How does a binder grip a surface that is both greasy and positively charged? The site here is built mostly from helices, where small alanines (Ala26, Ala30, Ala31, Ala34, Ala61, Ala62) sit among long arginines (Arg27, Arg57, Arg65, Arg168). Beside them, a loop offers Gly68, Pro70 and Pro71. The alanines give little to hold, while the arginines invite acids, hydrogen bonds and flat contacts along their chains.

The target is TsaE from Paracoccaceae, possibly shown as a single domain. It is a bacterial ATPase that helps make a tRNA modification. The binder is a nanobody, numbered sequentially along the chain shown.

Nothing here was tested in a lab: structures and outcomes alike are computed, each effect being called from how a structure prediction model rates the interface.

Target: MPNINAESPELELAGVVELADDAATARIGAALGAALAPGDAALLLGSLGAGKTALARAAIAARLRMAGRPPEDIPSPTFTLIQVYEADAPIWHADLYRLDGEDEVLELGLDEAFADAIVFVEWPEKLGALAPTRRLELSLTAPAKGGRRLDWRGKGGGWGRVAAVLERAS

Starting nanobody: QVQLAESGGGLVQPGGSLRLSCSASGGDIDFIFWGWYRQAPGKQRELVASINEVFDDETNYADSVKGRFTISRDNVEKRVYLEMNNLKPEDTAVYYCNAGYGISDYWGQGTQVTVSS

Backbone model:
Amino acid sequence: MPNINAESPELELAGVVELADDAATARIGAALGAALAPGDAALLLGSLGAGKTALARAAIAARLRMAGRPPEDIPSPTFTLIQVYEADAPIWHADLYRLDGEDEVLELGLDEAFADAIVFVEWPEKLGALAPTRRLELSLTAPAKGGRRLDWRGKGGGWGRVAAVLERAS
Amino acid sequence: QVQLAESGGGLVQPGGSLRLSCSASGGDIDFIFWGWYRQAPGKQRELVASINEVFDDETNYADSVKGRFTISRDNVEKRVYLEMNNLKPEDTAVYYCNAGYGISDYWGQGTQVTVSS
């Protein structure tokens, strides 16, 4: 008998989180940092200034603290394209805004990172066909009333833990 | 401006106990993370114990202190504690309180713990 309550690999988990202020972003970032695992890719979508970098940096800082590494400067990767951090696992933070094409994605080693690391990608539209089929999509918008809105969606299977911590932290 | 202040350090004989305390003042910040770090002369600072609210006060300890040290916190008073039992000479170090929220990271000035006969 199939278990209709069991999560299947084709079910998409999704949700909405209202981020009223910087504290909410810090809390949701910490939840993401705790829940993501090596091999997970979090693709950050949204316009310039929507809060993508702040959310990614909060998640990275949380993971570093949990691994017992004192937080250091967590710079934006906009100029360097990629920053790599060593927590209990490698974490890659990529900003692809300046990228011209998919050839540069391969030169950066992102395809290998998708297999072995926790990867945050800003401007993931630049990935094209190289985007992992299994991914967490994090879309940030700035409502007129203030704050931020996070629409998240887990493509592919294995997002139950992430969904649970995002729901609890919201 | 947020300030962290440690207390409770001192000189103790091997096998003894100490309780470190750290308080936060100068702001109205709900920290997500608290930790105790230590640094012995000539060594790098290392995590001793941490507590975070992400999983309802999840704790983490360095292997060298498991079973002997206990971290706890009091969010109303904005304090964190480290109960240190069965102290050994290798526990001798300056102990630092750490608290964090987002990418913001705060450190105390440290308190000396010396375990010596």
């Amino acid at each position: 008998m199939p278990n209709i309550n069991a999560e299947s690999p084709e079910l998409e988990l999704a949700g909405v989180v209202e981020l009223a202020d910087d504290a909410a972003t810090a809390r949701i970032g910490a939840a993401l940092g705790a829940a993501l695992a090596p091999g997970d890719a979090a693709l950050l979508l949204g316009s310039l200034g929507a809060g993508k970098t702040a959310l990614a940096r909060a998640a990275i800082a949380a993971r570093l603290r949990m691994a017992g590494r004192p937080p250091e400067d967590i710079p934006s990767p906009t100029f360097t394209l990629i920053q790599v951090y060593e927590a209990d696992a490698p974490i890659w933070h990529a900003d692809l805004y300046r990228l011209d094409g998919e050839d540069e994605v391969l030169e950066l080693g992102l395809d290998e990172a998708f297999a072995d690391a926790i990867v945050f990608v800003e401007w993931p539209e630049k990935l094209g066909a190289l985007a992992p089929t299994r991914r967490l999509e994090l879309s940030l918008t700035a409502p007129a009333k203030g704050g931020r809105r996070l629409d998240w969606r887990g493509k592919g299977g294995g997002w139950g833990r992430v969904a649970a911590v995002l729901e609890r932290a919201s | 401006q947020v300030q962290l202040a440690e207390s409770g350090g001192g000189l103790v004989q091997p096998g003894g106990s100490l309780r470190l305390s750290c308080s936060a003042s100068g702001g109205d910040i709900d920290f997500i993370f608290w930790g105790w770090y230590r640094q012995a002369p000539g060594k790098q600072r290392e995590l001793v114990a941490s507590i975070n609210e992400v999983f309802d006060d999840e704790t983490n300890y360095a292997d060298s202190v498991k079973g002997r040290f206990t971290i706890s916190r009091d969010n109303v008073e904005k304090r964190v504690y480290l109960e240190m039992n069965n102290l050994k000479p290798e526990d001798t170090a300056v102990y630092y309180c750490n608290a964090g929220y987002g990418i913001s990271d705060y450190w105390g000035q440290g308190t000396q713990v010396t375990v010596s006969s």

At the start, the binder's Phe33 and Val54 lie against the target's Ala30 and Met66, Glu53 forms a salt bridge with Arg27, and Asp105 forms one with Arg65. This is the first current lead.

### Y101V + I103V

Q: What happens when two CDR3 side chains, Tyr101 and Ile103, both become valine?

A: Predicted binding is reduced, so the current lead stays. Tyr101 had rested on the target's Ala23 and Ala26, with its side chain hydrogen-bonded to the backbone of Ala23. Val101 has only light contact with Ala26 and Arg65, while Val103 still covers Arg57. The loss of the tyrosine's reach and polar group may matter, though the pair was not separated.

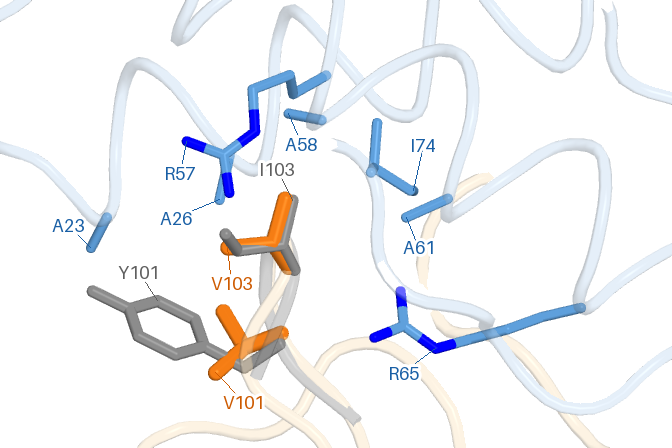
Y101V and I103V near the target's Ala23, Ala26 and Arg57, with old side chains in gray, new ones in orange and target residues in blue. These views use one predicted model apiece and draw its polar contacts as dashes; the text goes by what most predictions agree on, which may be fewer bonds.

### F33W + G100D + S104Y

Q: Can the binder take a larger aromatic in CDR1 along with an acid and a tyrosine in CDR3?

A: This combination is predicted to be strongly deleterious, and the lead is kept. Phe33 had covered the target's Ala30, Ala62, Arg65 and Met66, and Ser104 had bonded to Arg65 through its backbone. The model finds no reliable placement for the new design, so there are no new contacts to explain the drop. Added bulk is one possible cause.

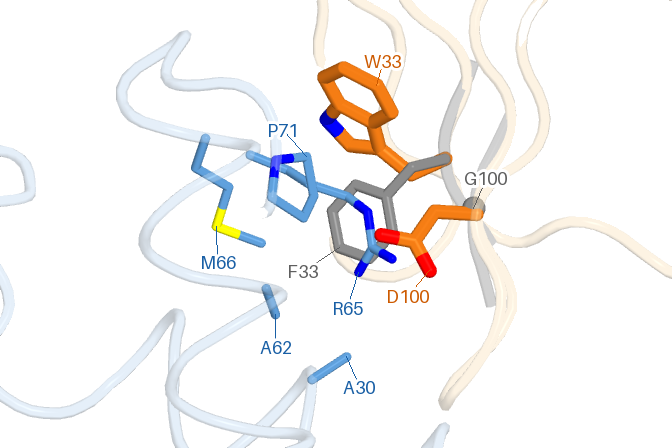
F33W and G100D laid onto the earlier design's pose, near the target's Ala62, Arg65 and Met66.

### V54A + F55V + G102S + I103V

Q: What if two CDR2 side chains shrink, while CDR3 gains a serine at 102 and a valine at 103?

A: Predicted binding is improved, and all four mutations carry forward. Ala54 now sits against the target's Arg27, Ala30 and Ala31, and Val55 against Ala31 and Ala34. Ser102 keeps the backbone hydrogen bond to Arg65, and Val103 stays on Arg57. Phe33 gives up Ala30 and Ala62. Smaller CDR2 side chains may fit closer to the alanine helix, but no single mutation can claim the gain.

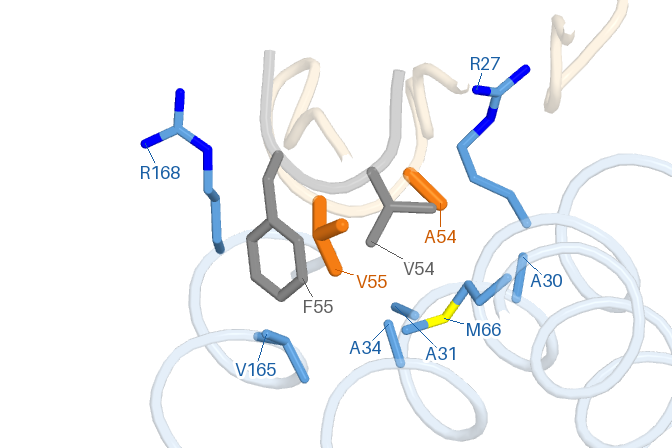
V54A and F55V beside the target's Arg27, Ala30, Ala31 and Ala34.

### F33E + E53R + V55I + D105E

Q: How does the current lead respond to a reshuffling of charge at 33, 53 and 105, plus a larger side chain at 55?

A: The calculation strongly disfavors it, and the lead is unchanged. Before, Glu53 paired with the target's Arg27, Asp105 paired with Arg65, and Phe33 covered Arg65 and Met66. No trustworthy pose replaces these. E53R puts a positive charge where an acid had faced an arginine, so repulsion is a plausible contributor.

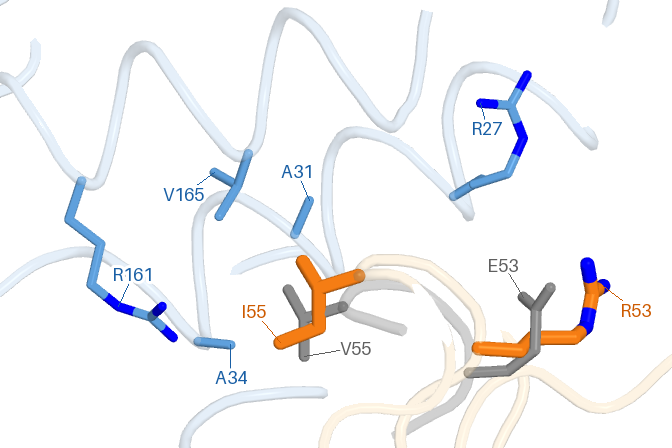
V55I and E53R near the target's Arg27, Ala31 and Ala34.

### N52L + E53T

Q: In CDR2, what follows from trading Asn52 for a greasy leucine and Glu53 for an uncharged threonine?

A: The pair is predicted to be beneficial and joins the lead. Leu52 lightly touches the target's Ala30, Ala34 and Met66. Thr53 loses the salt bridge with Arg27 but hydrogen-bonds to it through both backbone and side chain, while the binder's Asp30 forms a new salt bridge with the same arginine. Arg27 therefore still has an acidic partner, which may be why losing Glu53 is tolerated.

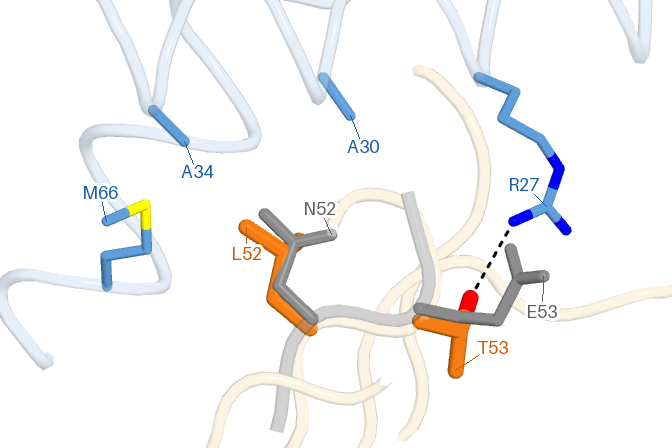
N52L and E53T near the target's Arg27, Ala30, Ala34 and Met66.

### E58I

Q: Glu58 sits at the far end of CDR2. What does an isoleucine do there?

A: This single mutation has a positive predicted effect and is carried forward. Glu58 had only grazed the target's Arg161. Ile58 lies lightly against Ala34 and Met66 instead, and nearby Ala54 gains a backbone hydrogen bond to Arg27. A greasy side chain probably suits these nonpolar neighbors better than a charged one.

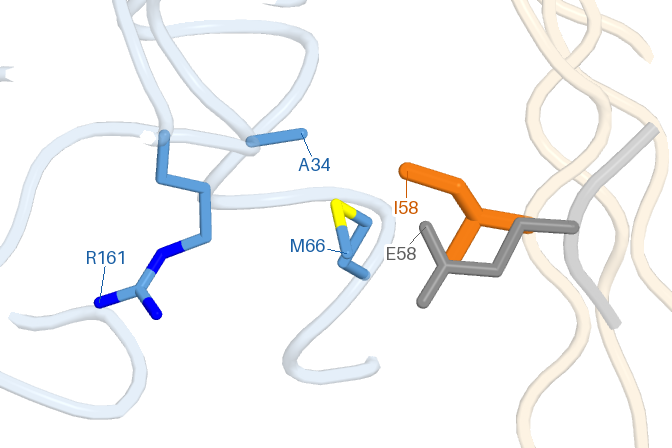
E58I near the target's Ala34, Met66 and Arg161.

### L52Q + T53D + I58L

Q: Would CDR2 do better with a polar Gln52, an acidic Asp53 and a reshaped greasy side chain at 58?

A: Predicted binding is sharply reduced, and the lead stands. Asp53 does form a salt bridge with the target's Arg27, but Asp30 loses its own, and Phe33 comes off Met66. Gln52 rests on Ala62, and Leu58 touches only Ala34. The new charge pair may simply replace the old one, leaving no net gain.

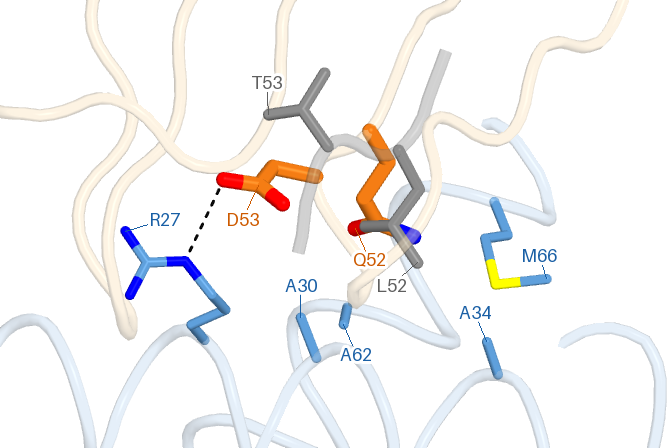
L52Q, T53D and I58L are tried together; this view shows L52Q and T53D near the target's Arg27, Ala62 and Met66.

### D30F + A54D + V103G

Q: What if Asp30 becomes aromatic, Ala54 becomes acidic and Val103 is cut back to glycine?

A: The predicted effect is strongly negative, so none of the three is kept. In the lead, Asp30 pairs with the target's Arg27, Ala54 nestles against Arg27, Ala30 and Ala31, and Val103 covers Arg57. The new design has no dependable pose. Phenylalanine cannot form Asp30's salt bridge, which may contribute, but the three changes are not separated.

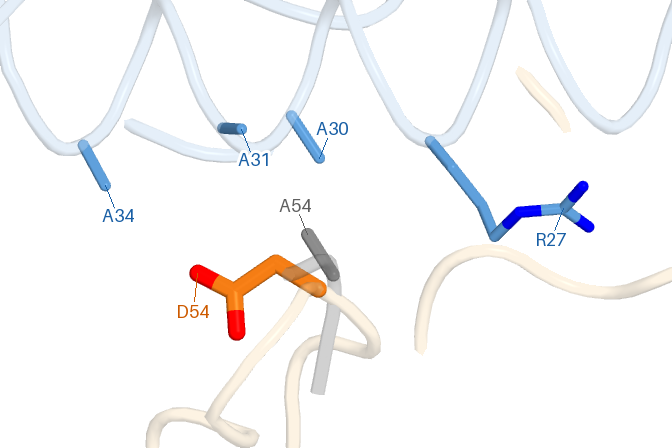
A54D near the target's Arg27, Ala30 and Ala31.

### S104D

Q: Ser104, in CDR3, faces the target's Arg65. Does an acid there help?

A: Predicted binding is essentially unchanged, and the lead keeps its serine. Residue 104 bonds to Arg65 through its backbone before and after, and no salt bridge from Asp104 appears. Because that contact does not use the side chain, the swap is plausibly harmless.

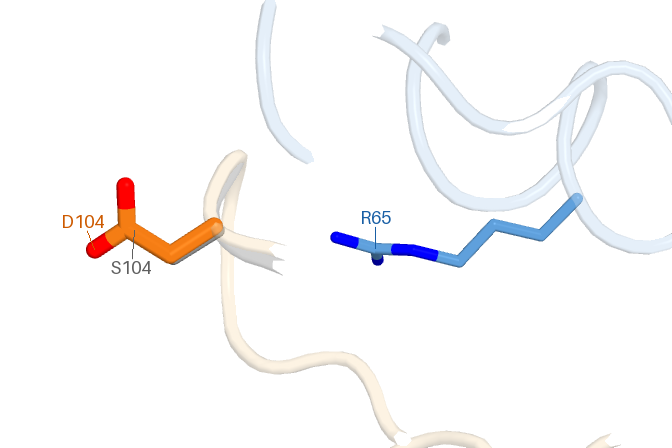
S104D beside the target's Arg65.

### V103Y

Q: Could a large aromatic at 103 cover more of the surface than valine does?

A: It does cover more, yet the mutation is predicted to be harmful, and Val103 stays. Tyr103 reaches the target's Ala61 as well as Arg57. Meanwhile Ala54, over in CDR2, loses both its packing and its backbone hydrogen bond to Arg27. The extra bulk may cost more across the interface than it earns locally.

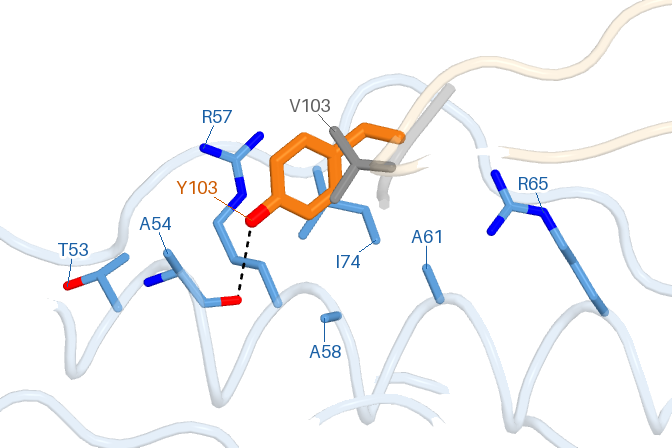
V103Y near the target's Arg57 and Ala61.

### I32N + D56E + S102N

Q: What do a polar Asn32, a longer acid at 56 and an asparagine at 102 do together?

A: The trio is strongly disfavored by the calculation, leaving the lead as it was. Asn32 swaps packing on the target's Ala30 for a side-chain hydrogen bond to the backbone of Ala26. Glu56 keeps the salt bridge with Arg168, and Asn102 keeps its backbone bond to Arg65. Thr53 and Ala54 lose contacts with Arg27, but with so much retained, the contacts do not fully account for so large a drop.

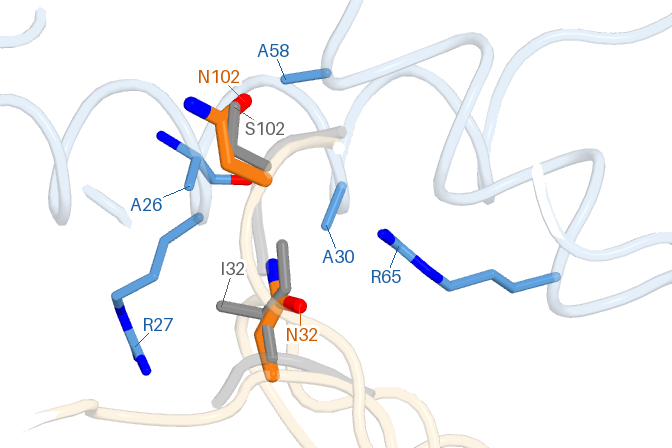
I32N and S102N near the target's Ala26, Ala30 and Arg65.

### I32T + G100A + Y101V

Q: Now Ile32 becomes threonine, Gly100 gains a methyl group, and Y101V returns on a different background. What changes?

A: Predicted binding is improved, and all three mutations enter the lead. Thr32 moves from the target's Ala30 to Arg27, and Ala100 packs against Arg65. Val101 gives up Ala23 and most of its hold on Ala26, and Asp30 loses its salt bridge with Arg27. The added methyl at 100 may help cover Arg65, though the gain belongs to the trio.

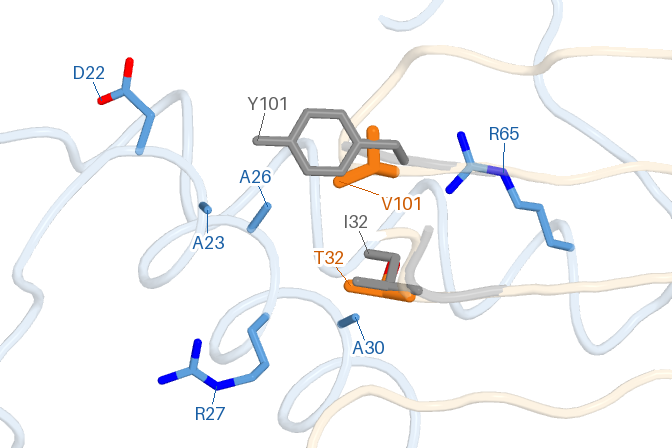
I32T and Y101V near the target's Ala23, Ala26, Arg27 and Ala30.

### F33L + A100P + S102F

Q: Can the lead accept a non-aromatic Leu33, a proline at 100 and a bulky Phe102?

A: No: the combination is predicted to be highly deleterious, and the lead holds. Phe33 and Ala100 had both packed on the target's Arg65, and Ser102 had bonded to it through its backbone. The model offers no convincing pose for the replacement. Proline restricts the backbone, so it may disturb the CDR3 loop.

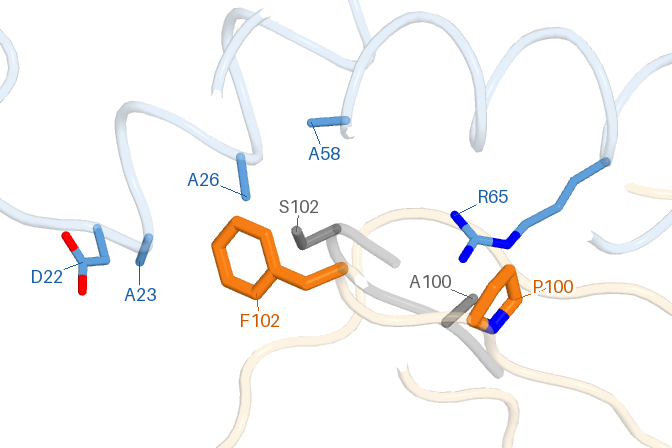
S102F and A100P laid onto the earlier design's pose, near the target's Ala26 and Arg65.

### T32Y + A54R + V101L + V103Y

Q: What if four contact positions all receive larger side chains?

A: Predicted binding falls steeply, and the lead is retained. Thr32 and Ala54 had both met the target's Arg27, while Val103 had covered Arg57 and Ile74. No credible arrangement replaces them. A54R would bring a positive charge toward Arg27, a likely source of repulsion, and V103Y was already unfavorable by itself.

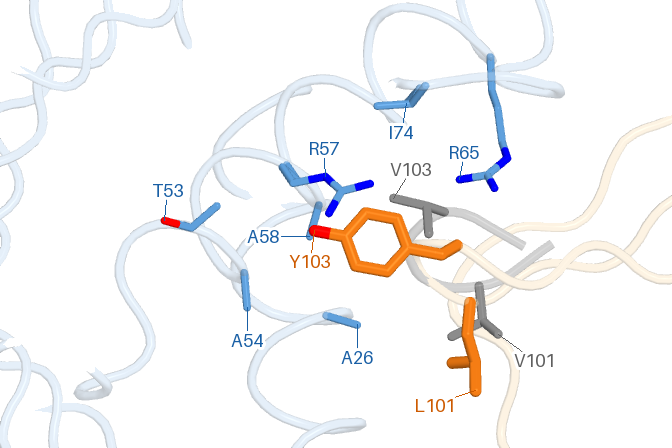
V103Y and V101L near the target's Ala26, Arg57 and Ile74.

### T32F + F33Y

Q: In CDR1, does an aromatic at 32 beside a tyrosine at 33 improve the grip?

A: It is predicted to be strongly harmful, so Thr32 and Phe33 remain. Phe32 spreads over the target's Ala26, Arg27 and Ala30. Tyr33 gains a side-chain hydrogen bond to the backbone of Arg65 but leaves Met66. Thr53 and Ala54 even gain backbone bonds to Arg27, so the listed contacts do not explain the fall.

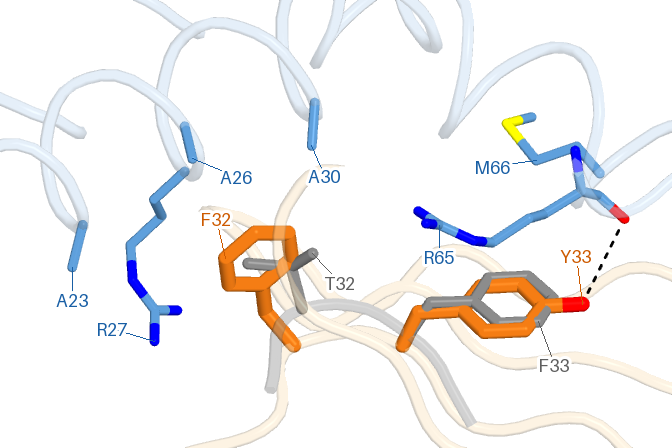
T32F and F33Y near the target's Ala26, Arg27, Arg65 and Met66.

### F33W + V55E + I58T

Q: Trp33 gets another trial, now with an acid at 55 and a small polar residue at 58. How does it fare?

A: Predicted binding is reduced, and the lead stays put. Trp33 keeps the contacts with the target's Arg65 and Met66. Glu55, however, leaves Ala31, Val165 and Ala169 for Arg168, with no salt bridge seen, and Thr58 loses lasting contact. Placing a charge in a mostly greasy spot may be the main cost, but the three arrive together.

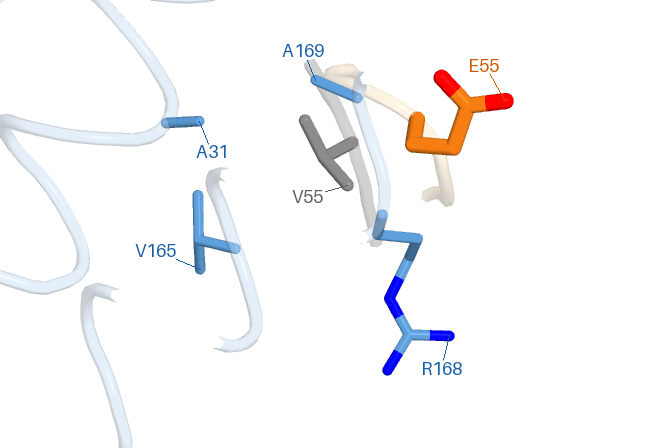
V55E near the target's Ala31, Val165, Arg168 and Ala169.

### D105S

Q: Does CDR3 need the negative charge of Asp105?

A: Apparently not: the mutation is predicted to be neutral, and the lead keeps its aspartate. The salt bridge with the target's Arg65 becomes a side-chain hydrogen bond, and neighboring Ser104 adds a backbone bond to the same arginine. These polar contacts may make up for the lost charge.

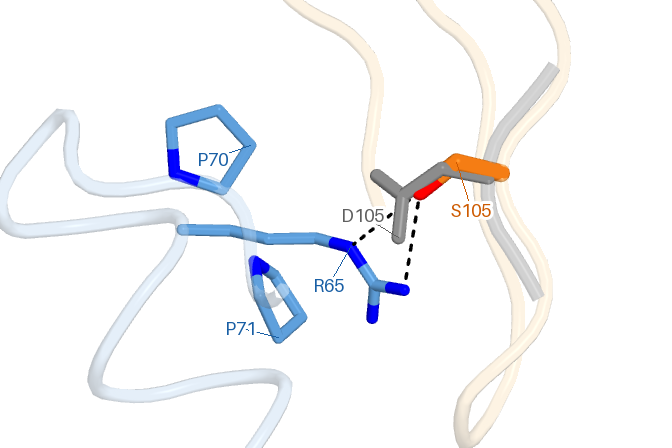
D105S near the target's Arg65, Pro70 and Pro71.

### D30S + L52A + A54M

Q: What if CDR2 moves its bulk from 52 to 54, while Asp30 becomes serine?

A: The calculation strongly disfavors this, and the lead is not replaced. Residue 30 has no steady contact before or after. Ala52 keeps only the target's Met66, while Met54 covers Ala30, Ala31 and Ala34 but leaves Arg27, and Val55 comes off Ala31. Met54 may be too large for its place, though its effect is not isolated.

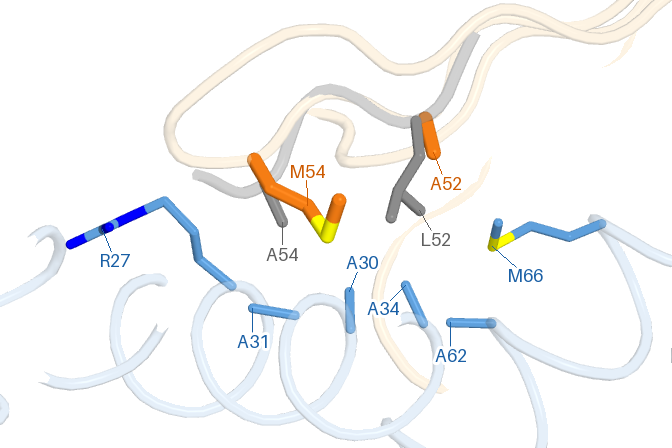
A54M and L52A near the target's Arg27, Ala30, Ala31 and Met66.

### The best design

The overall best is the lead set by I32T + G100A + Y101V, which also carries V54A, F55V, G102S, I103V, N52L, E53T and E58I. Its predicted binding is far better than the starting nanobody's.

Final nanobody: QVQLAESGGGLVQPGGSLRLSCSASGGDIDFTFWGWYRQAPGKQRELVASILTAVDDITNYADSVKGRFTISRDNVEKRVYLEMNNLKPEDTAVYYCNAAVSVSDYWGQGTQVTVSS

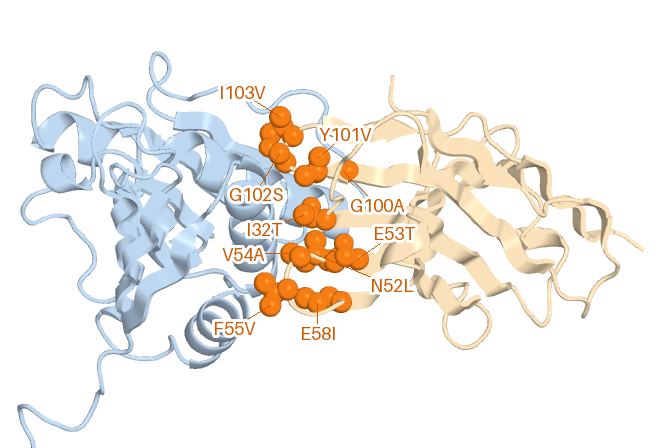
The whole final complex, with the target in pale blue, the binder in pale orange and the side chains that differ from the start as orange spheres.

### What this target wants from a binder

The predictions favor small, greasy CDR2 side chains against the alanine helix. Ala54 and Val55 fill that role, and every design that put something larger or charged there after they were in place fared worse, always alongside other mutations. Leu52 and Ile58 add light greasy contact; only E58I was shown to help by itself.

The arginines want varied partners. Asp56 pairs with Arg168, and Ser102 holds Arg65 through its backbone. Asp105 also meets Arg65, but serine serves about equally well there, and Ser104 tolerates an acid. Arg57 favors a modest Val103, since tyrosine alone is predicted to hurt.

In CDR1, Phe33 covers Arg65 and Met66, and no design that replaced it did better. Thr32 belongs to the best design, while larger aromatics there came with losses. Position 101 stays unsettled, because Y101V appeared in both a weaker and a stronger design. Tyr37 and Trp107 on Pro70, and Leu47 on Gly68, were never varied.

What to avoid, on these predictions, is bulk at 103, and probably bulk or charge at 54 and 55. Extra contacts alone are no guarantee of a better design.